The binder covers one face of a β-sheet in the target, a DOMON-like domain-containing protein from Sphingomonadaceae, together with the loops beside it. This surface is mixed: exposed aromatic and greasy side chains sit among acidic and basic ones, so a partner has both nonpolar patches and charges to answer. Everything said here about binding is a prediction scored from a modelled interface, and the structures are computed too; nothing is measured.

Target sequence: METYWLTCHPDTPGKAIKAISAKVSHASADNIGLWFDLHGETAQLVWPQWALPRRADNLWQSTCFEMFIADGAGPGYREFNFSPGGAWAGYGFDSYREGMRDLDFDRVPEVYEATRTPECCSLHARIVALAKREARISLSAVIEERNGTKSYWALAHPPGKPDFHHPTCFAATLPPPSTA

Starting binder, a 94-residue helical miniprotein: MIEEELLKLTKKELELLAKVIREMIKKGGVKTKEEMIKIAREYIENYFENSDLSDEELFELGLAVNFRIKYLFELPGVDLEDILDLIEKLIKER

Predicted structure:
């Protein structure tokens, strides 16, 4: 598995977190795994206590981990959001921020906190979402600190304010499914 | 509710989960939730060290099993022996 390193948006410098890494796996056409590791002073994070998973909107208003998957060669894409507290969301878009709709899941995403130490926090997620081949993806995070600071982390940042939906952010590749 | 979560697992995922639960039953006693999770983690790490699966396969396997372990500890009145019996039934049906 390839390790991706997220970059903090220069206009939103955080204090607590020094580095965020992500890994992605693609075990089958509809089975995608995510692993985010945060390194820093993790006691300073707003990190909700895990509870049984449920769908929720506006997760990006606090600590939230995200993956975007481009839908083939066209402008459409899907967005998946995960809270350390177990909540998740999934959205489809026809093009850049247009045509937003809730995704239906036969099998809901699975989210959990893997590690919580003074120096490291980890969030794991499994997405049951169809991706028959390799795809361009974006990986990002919103990190809220107890002091109210929010920092925005992504593979890349377009000029201006943080914008995780921007095509520039799709700087990684979901490999083709491992099972042929 | 828990049966539905187990139905989502592959045979290999169910087999590892069963092994982890057996280890938790063997070592459990009056241990805290955190101590039980530690038992599970150590078992899984040792299993991975002795496996010939790829890193990606091990990562996926760990995601499936660890989620169900956290799920179990959020449920009231869970009996690990009953869960193990259910898992073993599902393995036979695979």
């Amino acid at each position: 598995m390839e390790t991706y390193w997220l970059t903090c948006h220069p206009d939103t410098p955080g204090k607590a977190i020094k580095a965020i890494s992500a890994k992605v796996s693609h075990a089958s056409a509809d089975n995608i795994g995510l692993w985010f590791d945060l390194h820093g002073e993790t006691a300073q994070l707003v990190w909700p206590q895990w509870a049984l998973p449920r769908r929720a909107d506006n997760l990006w208003q606090s600590t939230c981990f995200e993956m975007f998957i481009a839908d083939g060669a066209g402008p459409g894409y899907r967005e998946f959001n995960f809270s350390p507290g177990g909540a998740w969301a999934g959205y489809g878009f026809d093009s850049y921020r247009e045509g937003m709709r809730d995704l239906d899941f036969d099998r809901v995403p699975e989210v959990y906190e893997a590690t919580r130490t003074p120096e490291c926090c980890s969030l794991h997620a499994r997405i049951v979402a169809l991706a028959k081949r390799e795809a361009r993806i974006s990986l990002s995070a919103v990190i809220e600190e107890r002091n109210g600071t929010k920092s925005y982390w992504a593979l890349a940042h377009p000029p201006g304010k943080p914008d995780f939906h921007h095509p520039t952010c799709f700087a990684a590749t979901l490999p083709p499914p491992s099972t042929a | 509710m828990i049966e539905e979560e187990l139905l989502k697992l592959t045979k290999k995922e169910l087999e590892l989960l069963a092994k982890v639960i057996r280890e938790m039953i063997k070592k459990g006693g009056v241990k805290t939730k955190e101590e039980m999770i530690k038992i599970a983690r150590e078992y899984i790490e040792n299993y991975f060290e002795n496996s010939d699966l790829s890193d990606e396969e091990l990562f996926e396997l760990g995601l499936a099993v660890n989620f169900r372990i956290k799920y179990l500890f959020e449920l009231p009145g869970v009996d690990l022996e009953d869960i193990l019996d259910l898992i073993e039934k599902l393995i036979k049906e695979r």

Most of the binder's contacts come from helix 4, with a few from helix 2 and a loop. The starting design is the first baseline, and each mutant is compared with the best design so far.

What happens when Glu13, on helix 2, becomes valine, the change E13V? Predicted affinity falls sharply, and the baseline stays. Glu13 forms a salt bridge with the target's Arg126. Valine has no charge to offer that arginine, which may be why the model finds no reliable placement for the mutant.

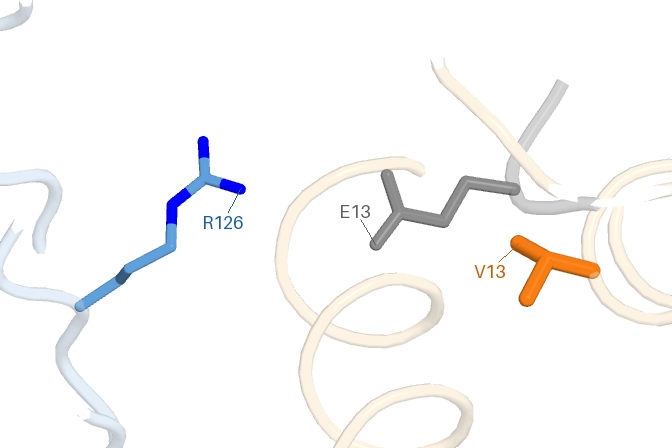
E13V in close-up, with the old side chain gray, the new one orange and the target's Arg126 blue. Here and below, any dashes link polar atoms that lie close in one sampled model; the text goes by what most predictions agree on, which may be fewer bonds.

How does helix 4 fare if Phe67 is trimmed to leucine, F67L? Predicted affinity falls, so phenylalanine is kept. Phe67 lies against the target's Trp50, Pro53, Glu110, Val111 and Tyr112; Leu67 keeps only Trp50 and Glu110. The binder's Tyr71 picks up Trp50 and Pro53, but this does not make up the difference. Leucine is smaller and lacks an aromatic ring, a likely handicap here.

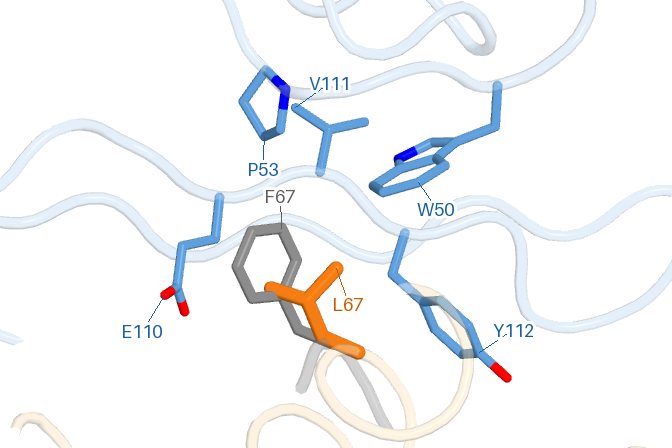
F67L beside the target's Trp50, Pro53, Glu110, Val111 and Tyr112.

And if Leu63, also on helix 4, becomes its isomer isoleucine, L63I? Predicted affinity rises, and this mutant becomes the baseline. Leu63 touches the target's Gly33, Tyr112 and His124; Ile63 gives up Gly33 but gains Ala125 and Arg126. Nearby, the binder's Glu60 adds a hydrogen bond to the backbone of Ala27. The two side chains are equally large and greasy, so the benefit probably lies in shape.

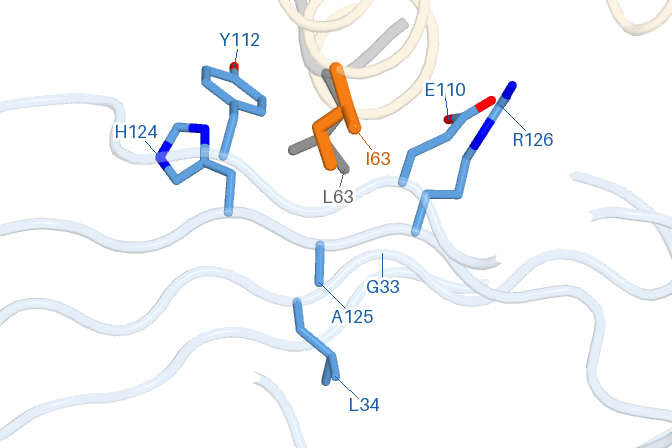
L63I with the target's Gly33, Leu34, Glu110, Tyr112, His124, Ala125 and Arg126.

Can Phe59 on helix 4 give way to asparagine, F59N? Predicted affinity falls steeply, and the change is dropped. Phe59 nestles among the target's Met1, Ser25, Gly33, Leu34, Trp35 and His124. The mutant has no trustworthy modelled pose, so its new contacts cannot be read. A small polar side chain is probably a poor substitute in such a largely nonpolar setting.

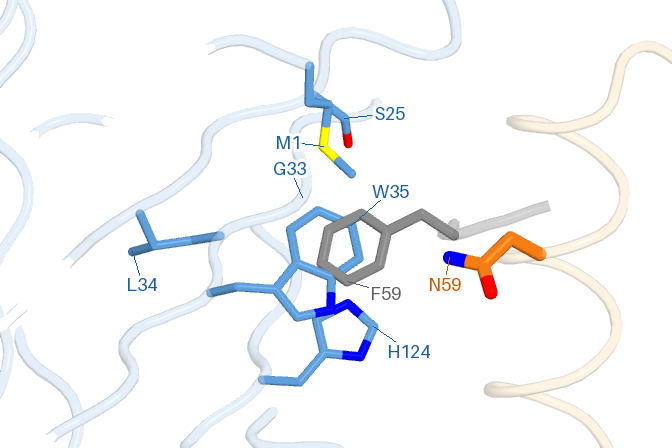
F59N near the target's Met1, Ser25, Gly33, Leu34, Trp35 and His124.

What do three changes on helix 4 do together: E57R, E60D and R68S? Predicted affinity falls a long way, leaving the baseline in place. Glu57 only grazes the target, but Glu60 bonds to Ser25 and the backbone of Ala27, and Arg68 forms a salt bridge with Glu110. The mutant's pose is unreliable. Uncharged serine cannot keep that salt bridge, a plausible part of the loss, but the three changes cannot be separated.

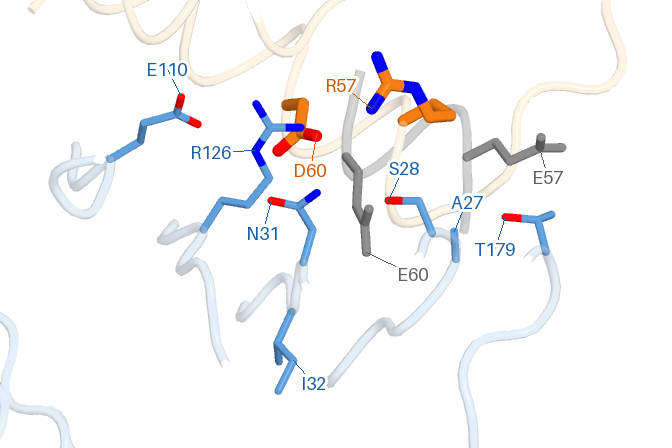
E60D and E57R, laid onto the earlier design's pose, with target residues including Ala27, Asn31, Glu110, Arg126 and Thr179.

What if Glu60 alone is changed, to serine, E60S? Predicted affinity falls, and glutamate stays. Glu60 contacts the target's Ser25, Ala27 and Arg126, with hydrogen bonds to Ser25 and the backbone of Ala27. Ser60 is left with one hydrogen bond, to Asn31. Being shorter and uncharged, serine probably cannot cover the same ground.

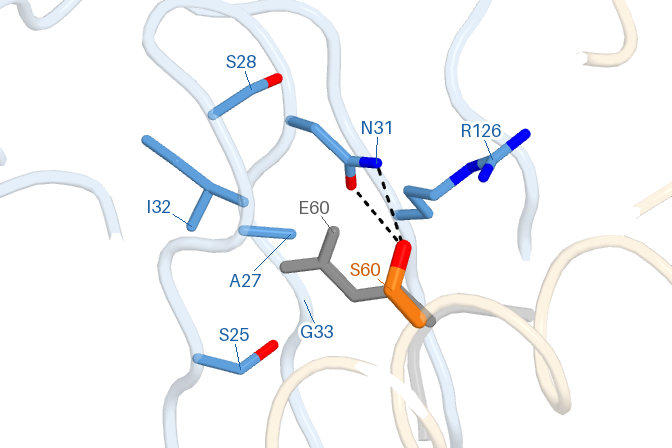
E60S among target residues including Ser25, Ala27, Asn31 and Arg126.

Does a larger ring suit position 63, in the change I63F? Predicted affinity barely moves, so Ile63 is retained. Phe63 keeps the contacts with Tyr112, His124, Ala125 and Arg126 and adds Glu110. Elsewhere, the binder's Glu13 loses its salt bridge with Arg126, and Glu56 its hydrogen bond to the backbone of His26. The extra bulk may simply be offset by these losses.

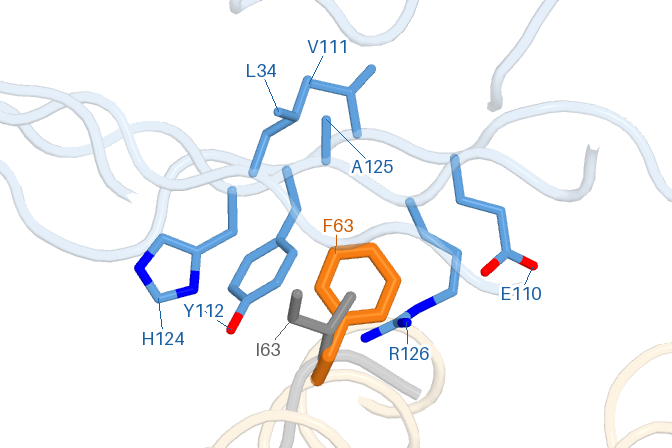
I63F with target residues including Glu110, Tyr112, His124, Ala125 and Arg126.

What becomes of the interface when Glu74, further along helix 4, is cut back to alanine, E74A? Predicted affinity rises, and the mutant is the new baseline. Glu74 rests on the target's Trp50 and Leu52, while Ala74 touches only Leu52. Fewer contacts do not explain a gain; perhaps removing a charge from beside these nonpolar side chains helps.

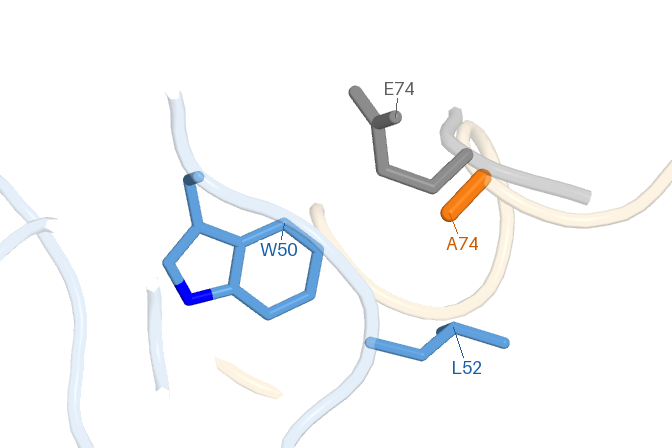
E74A next to the target's Trp50 and Leu52.

How do F59M, N66K and A74E, all on helix 4, behave together? Predicted affinity drops sharply, and none is carried forward. Met59 keeps Met1 and Trp35 but loses Gly33, Leu34 and His124. Lys66 still meets Tyr112, as Asn66 does, and Glu74 regains Trp50. A74E merely undoes the previous gain, which is not a large one, so the other changes probably add to the fall; how they share it is unknown.

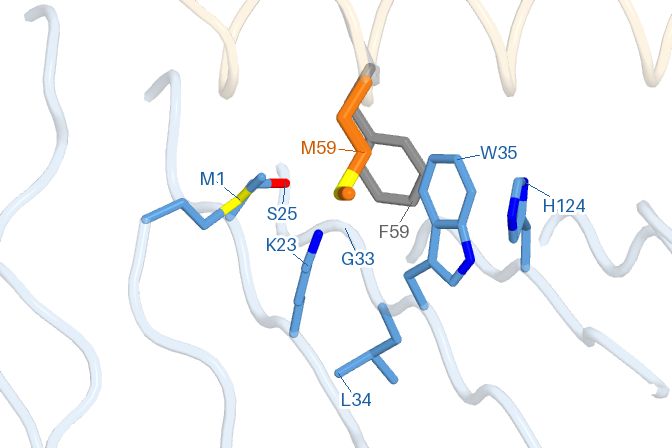
F59M with target residues including Met1, Gly33, Leu34, Trp35 and His124.

What follows from K8Y in a loop, joined by E56D and F73M on helix 4? Predicted affinity rises, and all three changes enter the baseline. Tyr8 still lies against the target's Arg107, though the binder's backbone hydrogen bond to it is gone. Asp56 loses Met1 and Ser178 but keeps Ser25, Ala27 and the hydrogen bond to the backbone of His26. Residue 73 has no steady contact before or after. Taking a positive charge away from Arg107 may help, but the gain belongs to the trio.

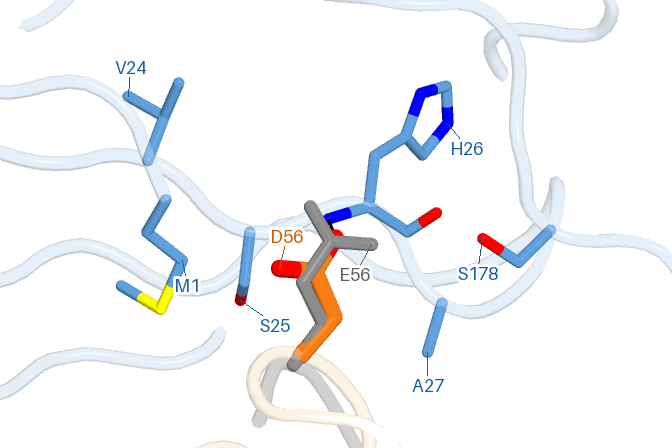
E56D near target residues including Met1, Ser25, His26, Ala27 and Ser178.

What if Glu60 has its charge reversed, to lysine, E60K? Predicted affinity falls heavily, and the baseline stands. Glu60 now bonds to Ser25 and to the backbones of His26 and Ala27, and also touches Arg126. Lys60 keeps only Ala27, and the binder's neighbouring Asp56 loses its contacts with Ser25, His26 and Ala27. A positive charge is probably unwelcome near Arg126.

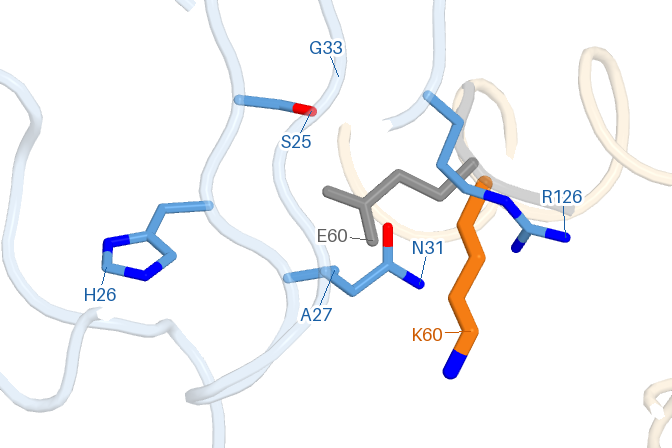
E60K among target residues including Ser25, His26, Ala27, Asn31 and Arg126.

How does helix 4 take E57M, F59I and N66F at once? Predicted affinity falls, and the mutant is set aside. Met57 grazes Ala27 just as Glu57 does, and Phe66 meets Tyr112 just as Asn66 does. Ile59 touches Met1, Ser25 and Trp35 but loses Gly33, Leu34 and His124. The smaller side chain at 59 may fill less of the site, though the trio leaves this unproven.

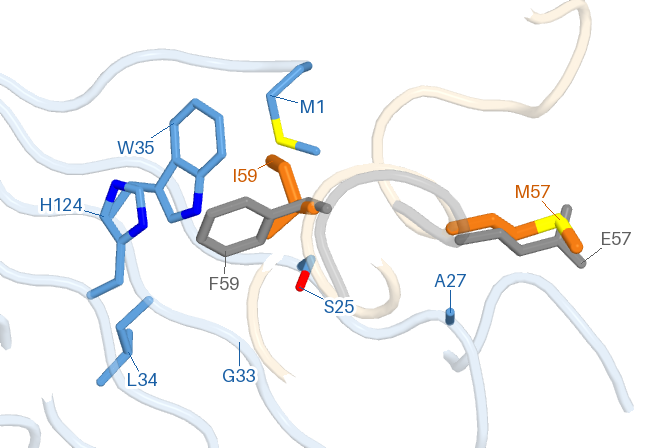
F59I and E57M with target residues including Met1, Ala27, Leu34, Trp35 and His124.

And D55M, A64R and R68E, again all on helix 4? Predicted affinity falls sharply, so all three are discarded. Asp55 and Ala64 make only slight contact with the target, whereas Arg68 forms a salt bridge with Glu110. No dependable pose emerges for the mutant. R68E would set a negative charge near a glutamate, a likely penalty, but the other two changes may matter as well.

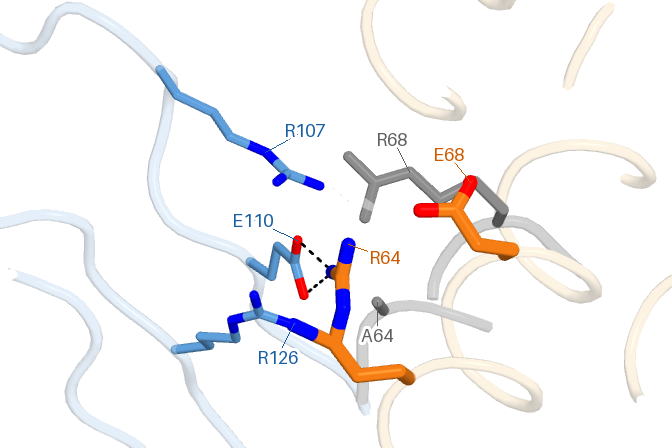
A64R and R68E near the target's Arg107, Glu110 and Arg126.

Can position 59 carry a charge, in the change F59E? Predicted affinity falls steeply, and Phe59 remains. Glu59 does find partners: a salt bridge with the target's Lys23 and a hydrogen bond to Trp35. It loses Gly33, Leu34 and His124, however, and the binder's Asp56 lets go of Ser25, His26 and Ala27. The new polar contacts apparently do not repay the lost nonpolar ones.

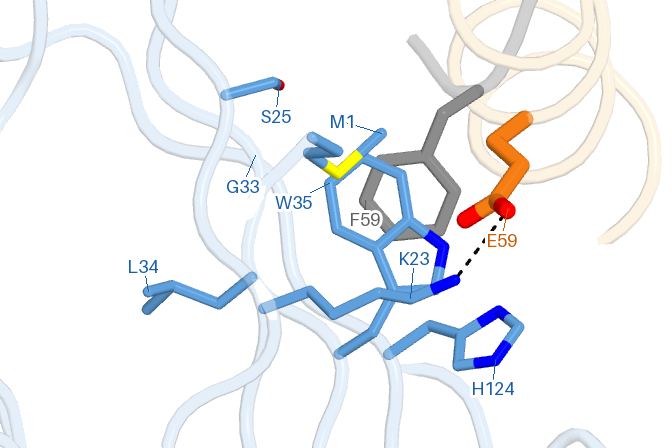
F59E with target residues including Met1, Lys23, Leu34, Trp35 and His124.

What do F67Y, K70H and Y71F do as a set on helix 4? Predicted affinity stays about level, so the baseline is unchanged. Tyr67 gives up only Val111, and Phe71 keeps Leu52 and Pro53. His70 still touches Trp50 and Tyr112 and adds a hydrogen bond to the backbone of Glu113. All three new side chains are aromatic, which may be why this patch tolerates them together.

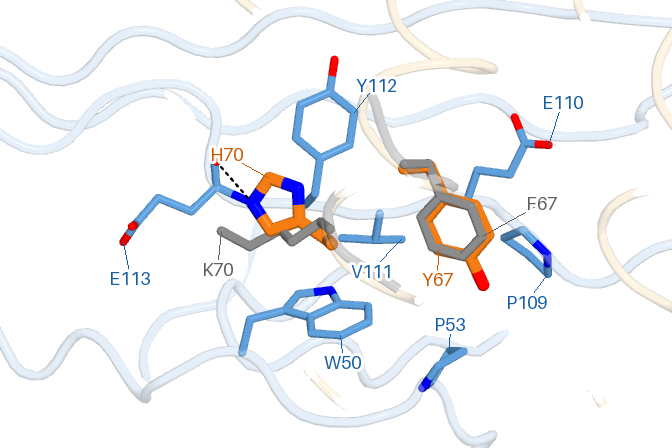
F67Y and K70H with target residues including Trp50, Pro53, Glu110, Tyr112 and Glu113.

Which design finishes best? It is the one carrying L63I, E74A, K8Y, E56D and F73M, and its predicted affinity is far higher than that of the starting binder.

Final sequence: MIEEELLYLTKKELELLAKVIREMIKKGGVKTKEEMIKIAREYIENYFENSDLSDDELFELGIAVNFRIKYLMALPGVDLEDILDLIEKLIKER

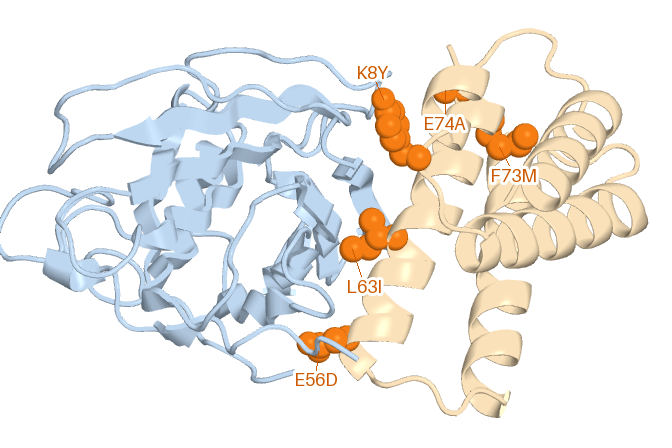
The whole final complex, with the target pale blue, the binder pale orange and the side chains that differ from the start shown as orange spheres.

What, then, does this target want from a binder? The predictions favor a helix with a greasy, aromatic core and well-placed charges around it. Position 59 wants phenylalanine against Met1, Leu34 and Trp35: asparagine and glutamate each cost a great deal alone, and methionine and isoleucine appear only in mutants that lose ground. Position 67 wants an aromatic ring near Trp50 and Tyr112; leucine is worse, while tyrosine is tolerated within its set. Position 63 wants a nonpolar side chain, with isoleucine ahead of leucine and phenylalanine about equal to isoleucine.

Glutamate suits position 60, near Ser25, Ala27 and Arg126; serine is worse and lysine much worse. Glutamate is also favored at 13, although its salt bridge with Arg126 vanishes in I63F at little cost, so that contact may not be the whole story. Arginine at 68, facing Glu110, looks worth keeping, but it is changed only alongside other residues. At 74, small alanine beats glutamate beside Trp50 and Leu52. The separate worth of Tyr8, Asp56 and Met73 remains open, as does the best choice at 66. Above all, the predictions advise against polar or charged side chains at 59 and a positive charge at 60.